# An antibody against a charged, helical face of a J domain protein

A helical surface that mixes charged and oily side chains poses a chemical problem: a binder must cover the nonpolar patches without stripping water from charges it cannot pair. The target here, a J domain-containing protein from Pentapetalae, presented such a surface to an antibody Fv.

Target sequence: MTEEEDGPPNKELYALLHISPEASDEEIRKAYRQWAQIYHPDKYQAPHMKDIATENFQRICEAYEILCDENKRQIYDIYGMEGLTSGLELGPNLNKAQEIKEELERLKRRKEEEKPLHI

Starting antibody: VH: EVQLLESGGGLVQPGGSLRLSCAASGFTVDSKFMAWVRQAPGKGLEWVSRIFRGVDITHYADSVKGRFTISRDNSKNTLYLQMNSLRAEDTAVYYCAGESLLITSSSGNGFYRAAVHWGQGTLVTVSS VL: DIQMTQSPSSLSASVGDRVTITCRASQSYYNNLAWYQQKPGKAPKLLIYKVSNLFTGVPSRFSGSGSGTEFSLTISGLQPDDFATYYCQQNNVTPMTFGQGTKVEIK

Predicted structure:
């Protein structure tokens, strides 16, 4: 209950990999490789343990795919998972890259404007 | 434009070997989870193998484990399937597939990895 | 292993019909289910991912639902382009497995 208030929501993927939010690309890759081997489904025979390993394996893969992509990582660091799931689609075109940058700044400004006024 | 083009299929005797290639364009083979999926004539789809994005970790179906090896060559932007000790039941069209991480609807929080890009397939026939 | 069982194995329908294809898993898993369409001589195409999410460019007449062990693909207002074989796939537990397919044919 109260533990969810300790840190920003934008650390969960790093915590899943047991790395710092400041981790380099190589540190992210190394952690991903190590955890993917640990949770490899072939290492578990009991159905319950295989199910748990498979779930963790999928979460490790999702974390890596977000953190190894420079644009997705930047969105995640600023806006968390909600930024990634809010419909932001990254295209290859220059105009789409500019649109994504403008949308990120717009979302950042909205969050600043929504801060409550202090008495 | 993303394209996948398989090659290397053909007729081979039981116990023989064959290497399939999947040339990719529009993305690097190291940037996606890559898979082989096969389909025996008149039958359904069967997953064969997957290689991880960015690392050399691989998965295999039990029916091919120990006989097939998935690999990639980033300098040629090509995925491979080395098939050894071939059997009649390996007869199939073999598809190369690229997997993408897809975002669920804005009302949900999550992702799904699915085979978004497919080649046209290459036929492997194992017969005496 | 998780077996995916589709029903029916085939069906005949007319343009404009509503059709529903069912996919049952042999045990519960985390609803990581996709639907693929395949026409003769062609590679499969992704239609729906994570039960109910339409892939880009898929017409809104396609919909997916379900949870636990039972999932459905519905086509509302069948069109000529929809006559094909449909496969469900689970992608949560290795080995990843497909249903046996459901062929949708013109009546």
């Amino acid at each position: 209950m109260t533990e969810e208030e300790d840190g920003p929501p934008n650390k969960e993927l790093y915590a899943l990999l047991h790395i710092s939010p400041e981790a380099s690309d190589e540190e992210i890759r190394k952690a991903y490789r190590q955890w993917a081997q640990i949770y490899h489904p072939d290492k578990y025979q009991a159905p319950h343990m295989k199910d748990i390993a498979t779930e963790n394996f999928q979460r490790i893969c999702e974390a890596y795919e977000i953190l190894c992509d420079e644009n997705k990582r930047q969105i995640y660091d600023i806006y968390g998972m909600e930024g990634l799931t809010s419909g932001l689609e990254l295209g290859p075109n220059l105009n789409k890259a500019q649109e994504i940058k403008e949308e990120l700044e717009r979302l950042k400004r909205r969050k600043e404007e929504e801060k409550p006024l202090h008495i | 434009e993303v394209q996948l083009l398989e090659s290397g299929g053909g007729l081979v005797q039981p116990g023989g070997s064959l290497r399939l290639s999947c040339a990719a364009s529009g993305f690097t083979v190291d940037s996606k989870f890559m898979a082989w999926v096969r389909q025996a004539p008149g039958k359904g789809l069967e997953w064969v193998s997957r290689i991880f994005r960015g690392v050399d970790i691989t998965h295999y179906a039990d029916s091919v484990k120990g006989r097939f090896t998935i690999s990639r060559d980033n300098s040629k932007n090509t995925l491979y399937l080395q098939m050894n000790s071939l059997r009649a039941e390996d007869t199939a069209v073999y598809y190369c597939a690229g997997e993408s991480l897809l975002i669920t609807s804005s009302s949900g929080n999550g992702f799904y990895r699915a085979a978004v890009h497919w080649g046209q397939g290459t036929l492997v026939t194992v017969s005496s | 292993d998780i077996q995916m069982t589709q029903s029916p194995s085939s069906l005949s329908a007319s343009v404009g019909d509503r059709v529903t294809i069912t996919c049952r898993a042999s045990q519960s898993y985390y609803n990581n289910l996709a639907w693929y369409q395949q026409k003769p001589g062609k590679a499969p195409k992704l239609l729906i991912y994570k039960v109910s999410n339409l892939f880009t460019g898929v017409p809104s007449r396609f919909s997916g639902s379900g949870s636990g062990t039972e999932f459905s693909l519905t086509i509302s207002g069948l069109q000529p382009d929809d006559f094909a074989t449909y496969y469900c796939q689970q992608n949560n537990v290795t080995p990843m497995t497909f249903g046996q397919g459901t062929k949708v044919e013109i009546k």

Residues are numbered sequentially along each chain, not by an antibody convention. All structures and binding effects were computed, not measured, so each should be read as a prediction. Each variant was built on, and compared with, the working design, meaning the best one so far.

## CDR-H3 and CDR-L1

For heavy-chain L101F with G110P, the model expected binding to fall. Both positions lie in CDR-H3, where L101 had packed against target E65 and G110 had only grazed target T85. The variant could not be placed reliably, so contacts offered no explanation, and it was set aside.

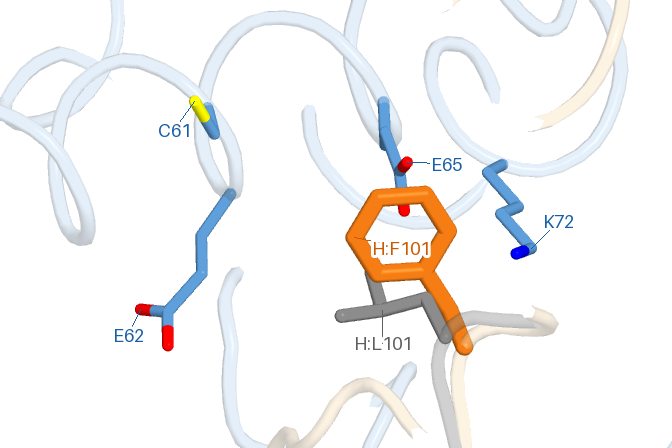
Heavy-chain L101F, laid onto the earlier design's pose near target C61, E62, E65 and K72, with the old side chain gray, the new one orange and target residues blue. Each close-up shows one of several predicted models, with close polar atoms joined by dashes; the text follows the consensus of the predictions, so the two can differ.

The predicted outcome of heavy-chain L101F with light-chain Y30R was a loss of binding. Y30, in CDR-L1, had rested against target E55, but again no dependable pose emerged. Suspicion fell on the shared L101F, whose rigid ring may have fitted poorly beside target E65.

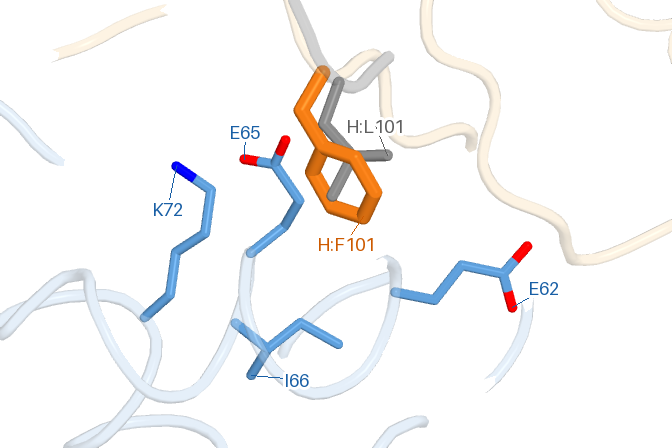
Heavy-chain L101F with target E62, E65, I66 and K72.

The variant combining heavy-chain G110P and light-chain Y30R was expected to show far stronger binding than the working design. P110 packed against target M81 and T85, and proline may also have stiffened the loop. R30 replaced aromatic packing with a salt bridge to target E55, although it came near the like-charged target R59. Elsewhere, heavy-chain I103 took over target L84 from heavy-chain F111, while heavy-chain N109 and the light-chain N92 backbone gained hydrogen bonds to target E62 and Q58, respectively.

Neither edit could be credited alone, and both entered the working design. Their success together deepened the suspicion of L101F.

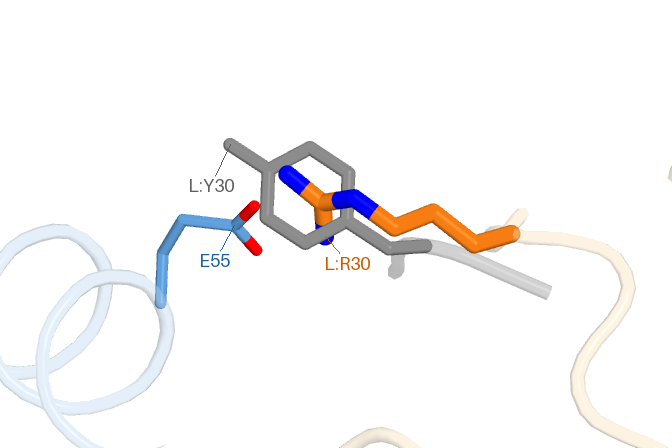
Light-chain Y30R with target E55.

## CDR-H1, CDR-H2 and CDR-L3

Bearing heavy-chain F33H, the antibody was predicted to bind more strongly. In CDR-H1, phenylalanine had touched target C61 and E65, whereas histidine touched only C61. A smaller, more polar ring plausibly suited the neighborhood of a carboxylate better.

Contacts in CDR-H2 shifted too. Heavy-chain I57 traded target R33 for H40 and F57, heavy-chain R53 left target C68, and heavy-chain T58 lost its backbone hydrogen bond to target H40. The edit was kept.

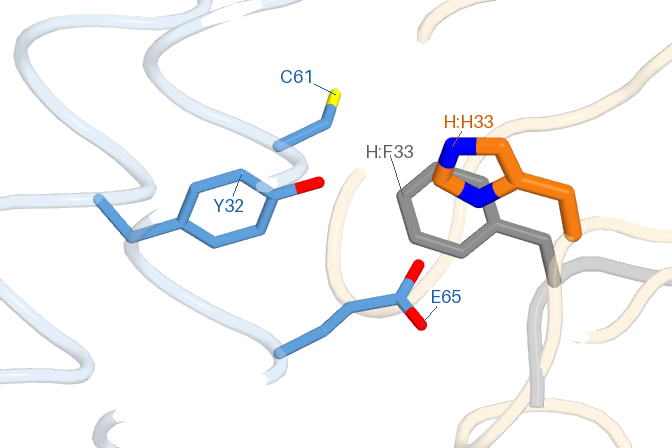
Heavy-chain F33H with target Y32, C61 and E65.

The computed affinity conferred by heavy-chain R53W with I57H trailed that of the working design by a wide margin. Tryptophan retained the backbone hydrogen bond to target Y32 and the packing on Y64 and E65, and it reached C68, but it gave up arginine's salt bridge to E65. Histidine preserved isoleucine's contacts with target A36, H40 and F57 and added a hydrogen bond to the A36 backbone. The lost charge pair, or a polar ring in a largely nonpolar spot, could have outweighed these additions. The pair was discarded.

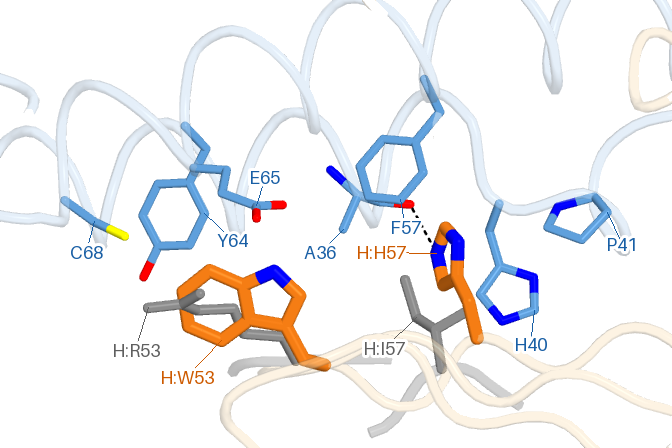
Heavy-chain R53W and I57H with target A36, H40, F57, Y64, E65 and C68.

Heavy-chain T58S with H59Q improved predicted affinity. At this end of CDR-H2, T58 had brushed target H40 and D42, while serine made no stable contact. Position 59 only skimmed target P41 before and after. These contacts did not explain the gain, but both edits were carried forward.

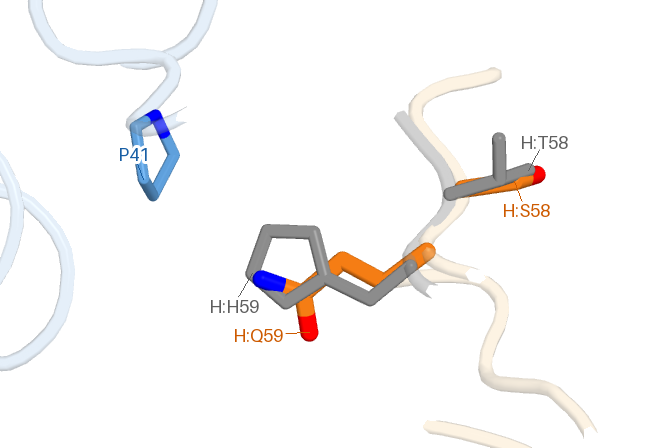
Heavy-chain H59Q and T58S with target P41.

For heavy-chain F52Y with light-chain P95R, the model expected binding to rise. Tyrosine packed against target F57 as phenylalanine had, and position 95, in CDR-L3, made no lasting contact with either side chain.

The differences appeared nearby. Light-chain V93 gained packing on target F57 and Q58, and light-chain Y29 replaced the N92 backbone as a hydrogen-bond partner of Q58. The benefit may therefore have been indirect, through a resettling of the light-chain loops. Both edits joined the working design.

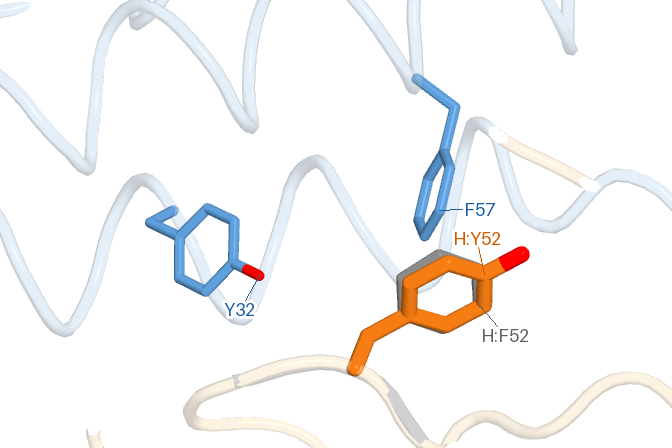
Heavy-chain F52Y with target Y32 and F57.

## Around target M81 and T85

The predicted outcome of heavy-chain F111Y with light-chain V93T was no real change in binding. Y111 kept phenylalanine's contacts with target E62, I66 and M81, and heavy-chain I103 reached I66. T93 kept valine's packing on target F57 and Q58 and added a hydrogen bond to Q58. A new hydrogen bond often just replaces one to water, which may explain the even result. The working design stayed as it was.

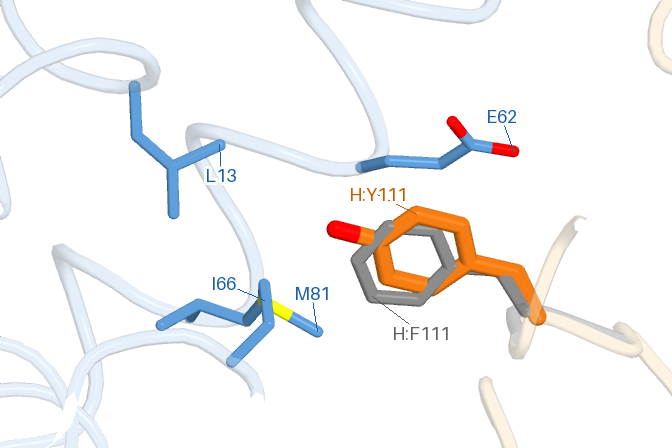
Heavy-chain F111Y with target L13, E62, I66 and M81.

The heavy-chain S105R variant was expected to bind on par with the working design. Serine, in CDR-H3, had lightly touched target T85, and arginine extended that glancing contact to S86 and G87. Extra reach without a firm partner apparently offered little, and the edit was not adopted.

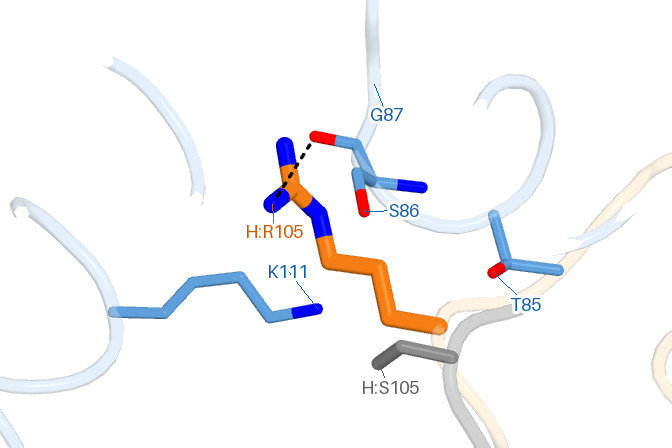
Heavy-chain S105R with target T85, S86, G87 and K111.

## Across the heavy-chain loops and CDR-L1

Bearing heavy-chain R53W and T104S, the antibody was predicted to bind less strongly. Position 104, in CDR-H3, made only marginal contact with target T85 either way. Tryptophan again gained target C68 but lost the salt bridge to E65, making it the likelier cause. Neither edit was kept.

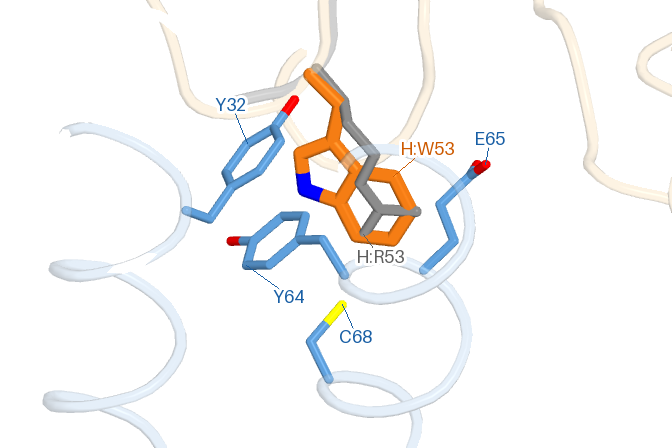
Heavy-chain R53W with target Y32, Y64, E65 and C68.

The computed affinity conferred by heavy-chain V55E with F111V fell far short of the working design's. V55, in CDR-H2, had packed against target Y32, R33 and A36, and F111 against target E62, I66 and M81. The variant had no trustworthy pose and was dropped. Burying a carboxylate at one patch or shrinking the cover over the other could each have been costly.

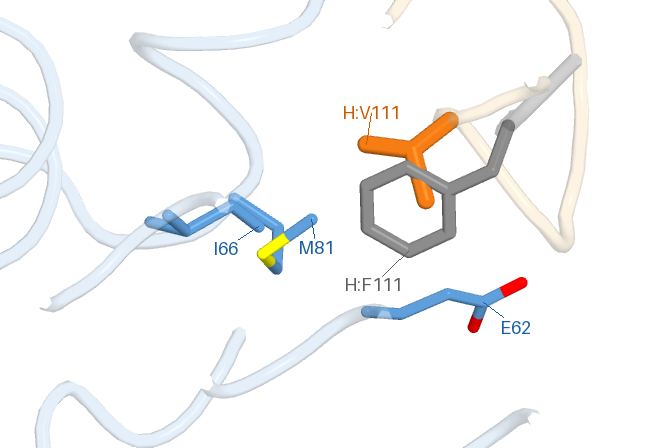
Heavy-chain F111V with target E62, I66 and M81.

Heavy-chain L101M with light-chain Y29I weakened predicted affinity. Leucine had packed against target E62 and E65, but methionine held only E65. Isoleucine could not reproduce tyrosine's hydrogen bond to target Q58 and made no steady contact. Heavy-chain H33 and I57 also lost their packing on target C61 and F57, respectively, suggesting a wider loosening. The pair was rejected.

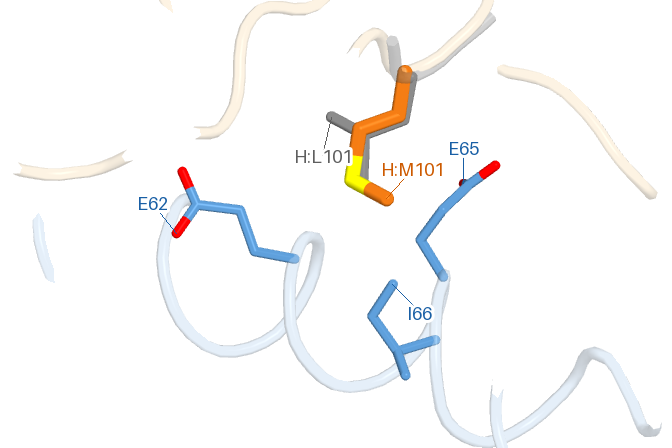
Heavy-chain L101M with target E62, E65 and I66.

For heavy-chain S105G, the model expected binding to hold. Glycine, like serine, just grazed target T85. With arginine also neutral here, this side chain seemed to matter little, and serine remained.

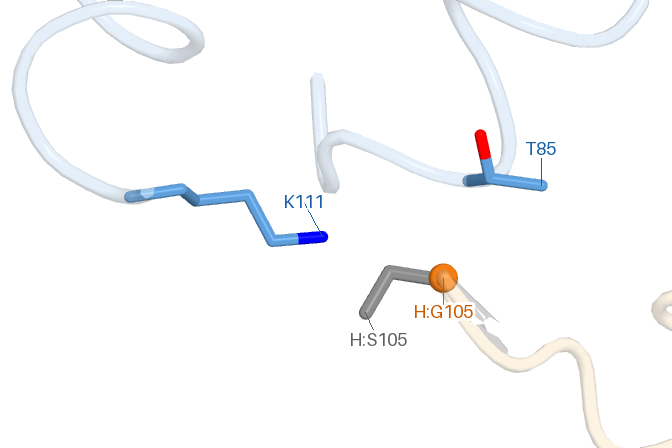
Heavy-chain S105G with target T85 and K111.

The predicted outcome of heavy-chain R53W alone was a loss of binding. Tryptophan kept the contacts with target Y32, Y64 and E65 except for the salt bridge. Heavy-chain H33 also lost target C61, and light-chain Y29 lost its hydrogen bond to target Q58. This variant isolated R53W as unfavorable, most plausibly because aromatic packing could not replace the charge pair. Arginine stayed.

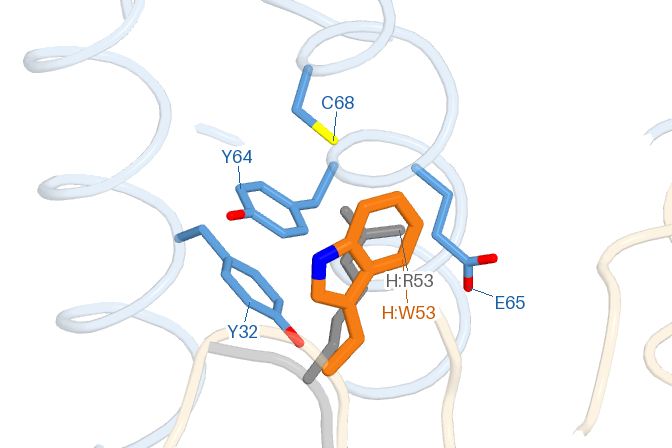
Heavy-chain R53W with target Y32, Y64, E65 and C68.

The variant pairing heavy-chain G54L with light-chain Y29F was expected to bind far more weakly than the working design. Leucine packed against target R29, Y32, R33 and Y64, but glycine's backbone hydrogen bond to R33 disappeared. F29, lacking the hydroxyl, lost its hold on target Q58.

Heavy-chain R53 gained packing on target Y32 and heavy-chain N109 a hydrogen bond to target E62, while heavy-chain H33 and I57 again let go of target C61 and F57. Added bulk may have displaced CDR-H2, though the edits were not separated. Neither was retained.

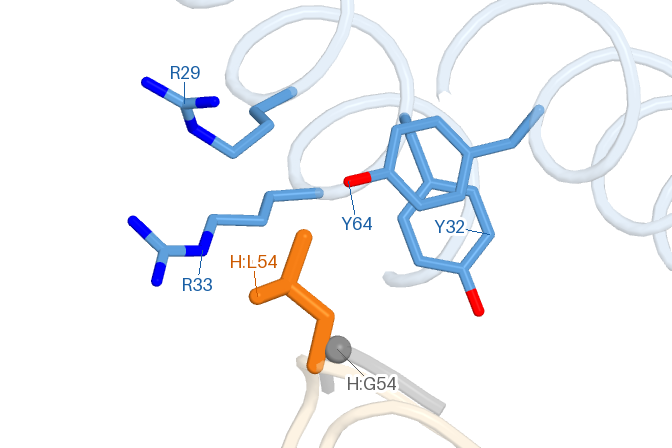
Heavy-chain G54L with target R29, Y32, R33 and Y64.

## The whole interface

The best design overall carried heavy-chain F33H, F52Y, T58S, H59Q and G110P with light-chain Y30R and P95R. It was predicted to bind far better than the starting antibody. Its confidently modeled interface also showed heavy-chain Q59 hydrogen-bonded to target D42 and light-chain R30 paired with target E62 as well as E55.

Final antibody: VH: EVQLLESGGGLVQPGGSLRLSCAASGFTVDSKHMAWVRQAPGKGLEWVSRIYRGVDISQYADSVKGRFTISRDNSKNTLYLQMNSLRAEDTAVYYCAGESLLITSSSGNPFYRAAVHWGQGTLVTVSS VL: DIQMTQSPSSLSASVGDRVTITCRASQSYRNNLAWYQQKPGKAPKLLIYKVSNLFTGVPSRFSGSGSGTEFSLTISGLQPDDFATYYCQQNNVTRMTFGQGTKVEIK

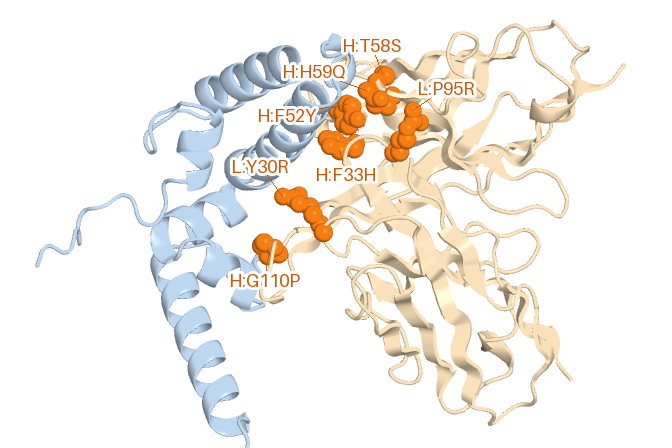
The final complex, with the target pale blue, the antibody pale orange and side chains that differ from the start as orange spheres.

The predictions favored positive charge opposite the target's glutamates: heavy-chain R53 and R113 at E65, and light-chain R30 at E55 and E62. They favored nonpolar or aromatic cover from heavy-chain Y52, V55 and I57 over target Y32, A36 and F57, and from heavy-chain I103, P110 and F111 over target I66, M81, L84 and T85. Histidine was preferred to phenylalanine at heavy-chain 33, while heavy-chain 105 was tolerant.

The clearest thing to avoid was trading heavy-chain R53 for tryptophan. Paired edits suggested, less firmly, keeping heavy-chain G54 and L101 and the hydroxyl of light-chain Y29, and avoiding charge at heavy-chain 55, histidine at 57 or a small side chain at 111. Overall, the predictions favored paired charges and well-fitted packing over added bulk.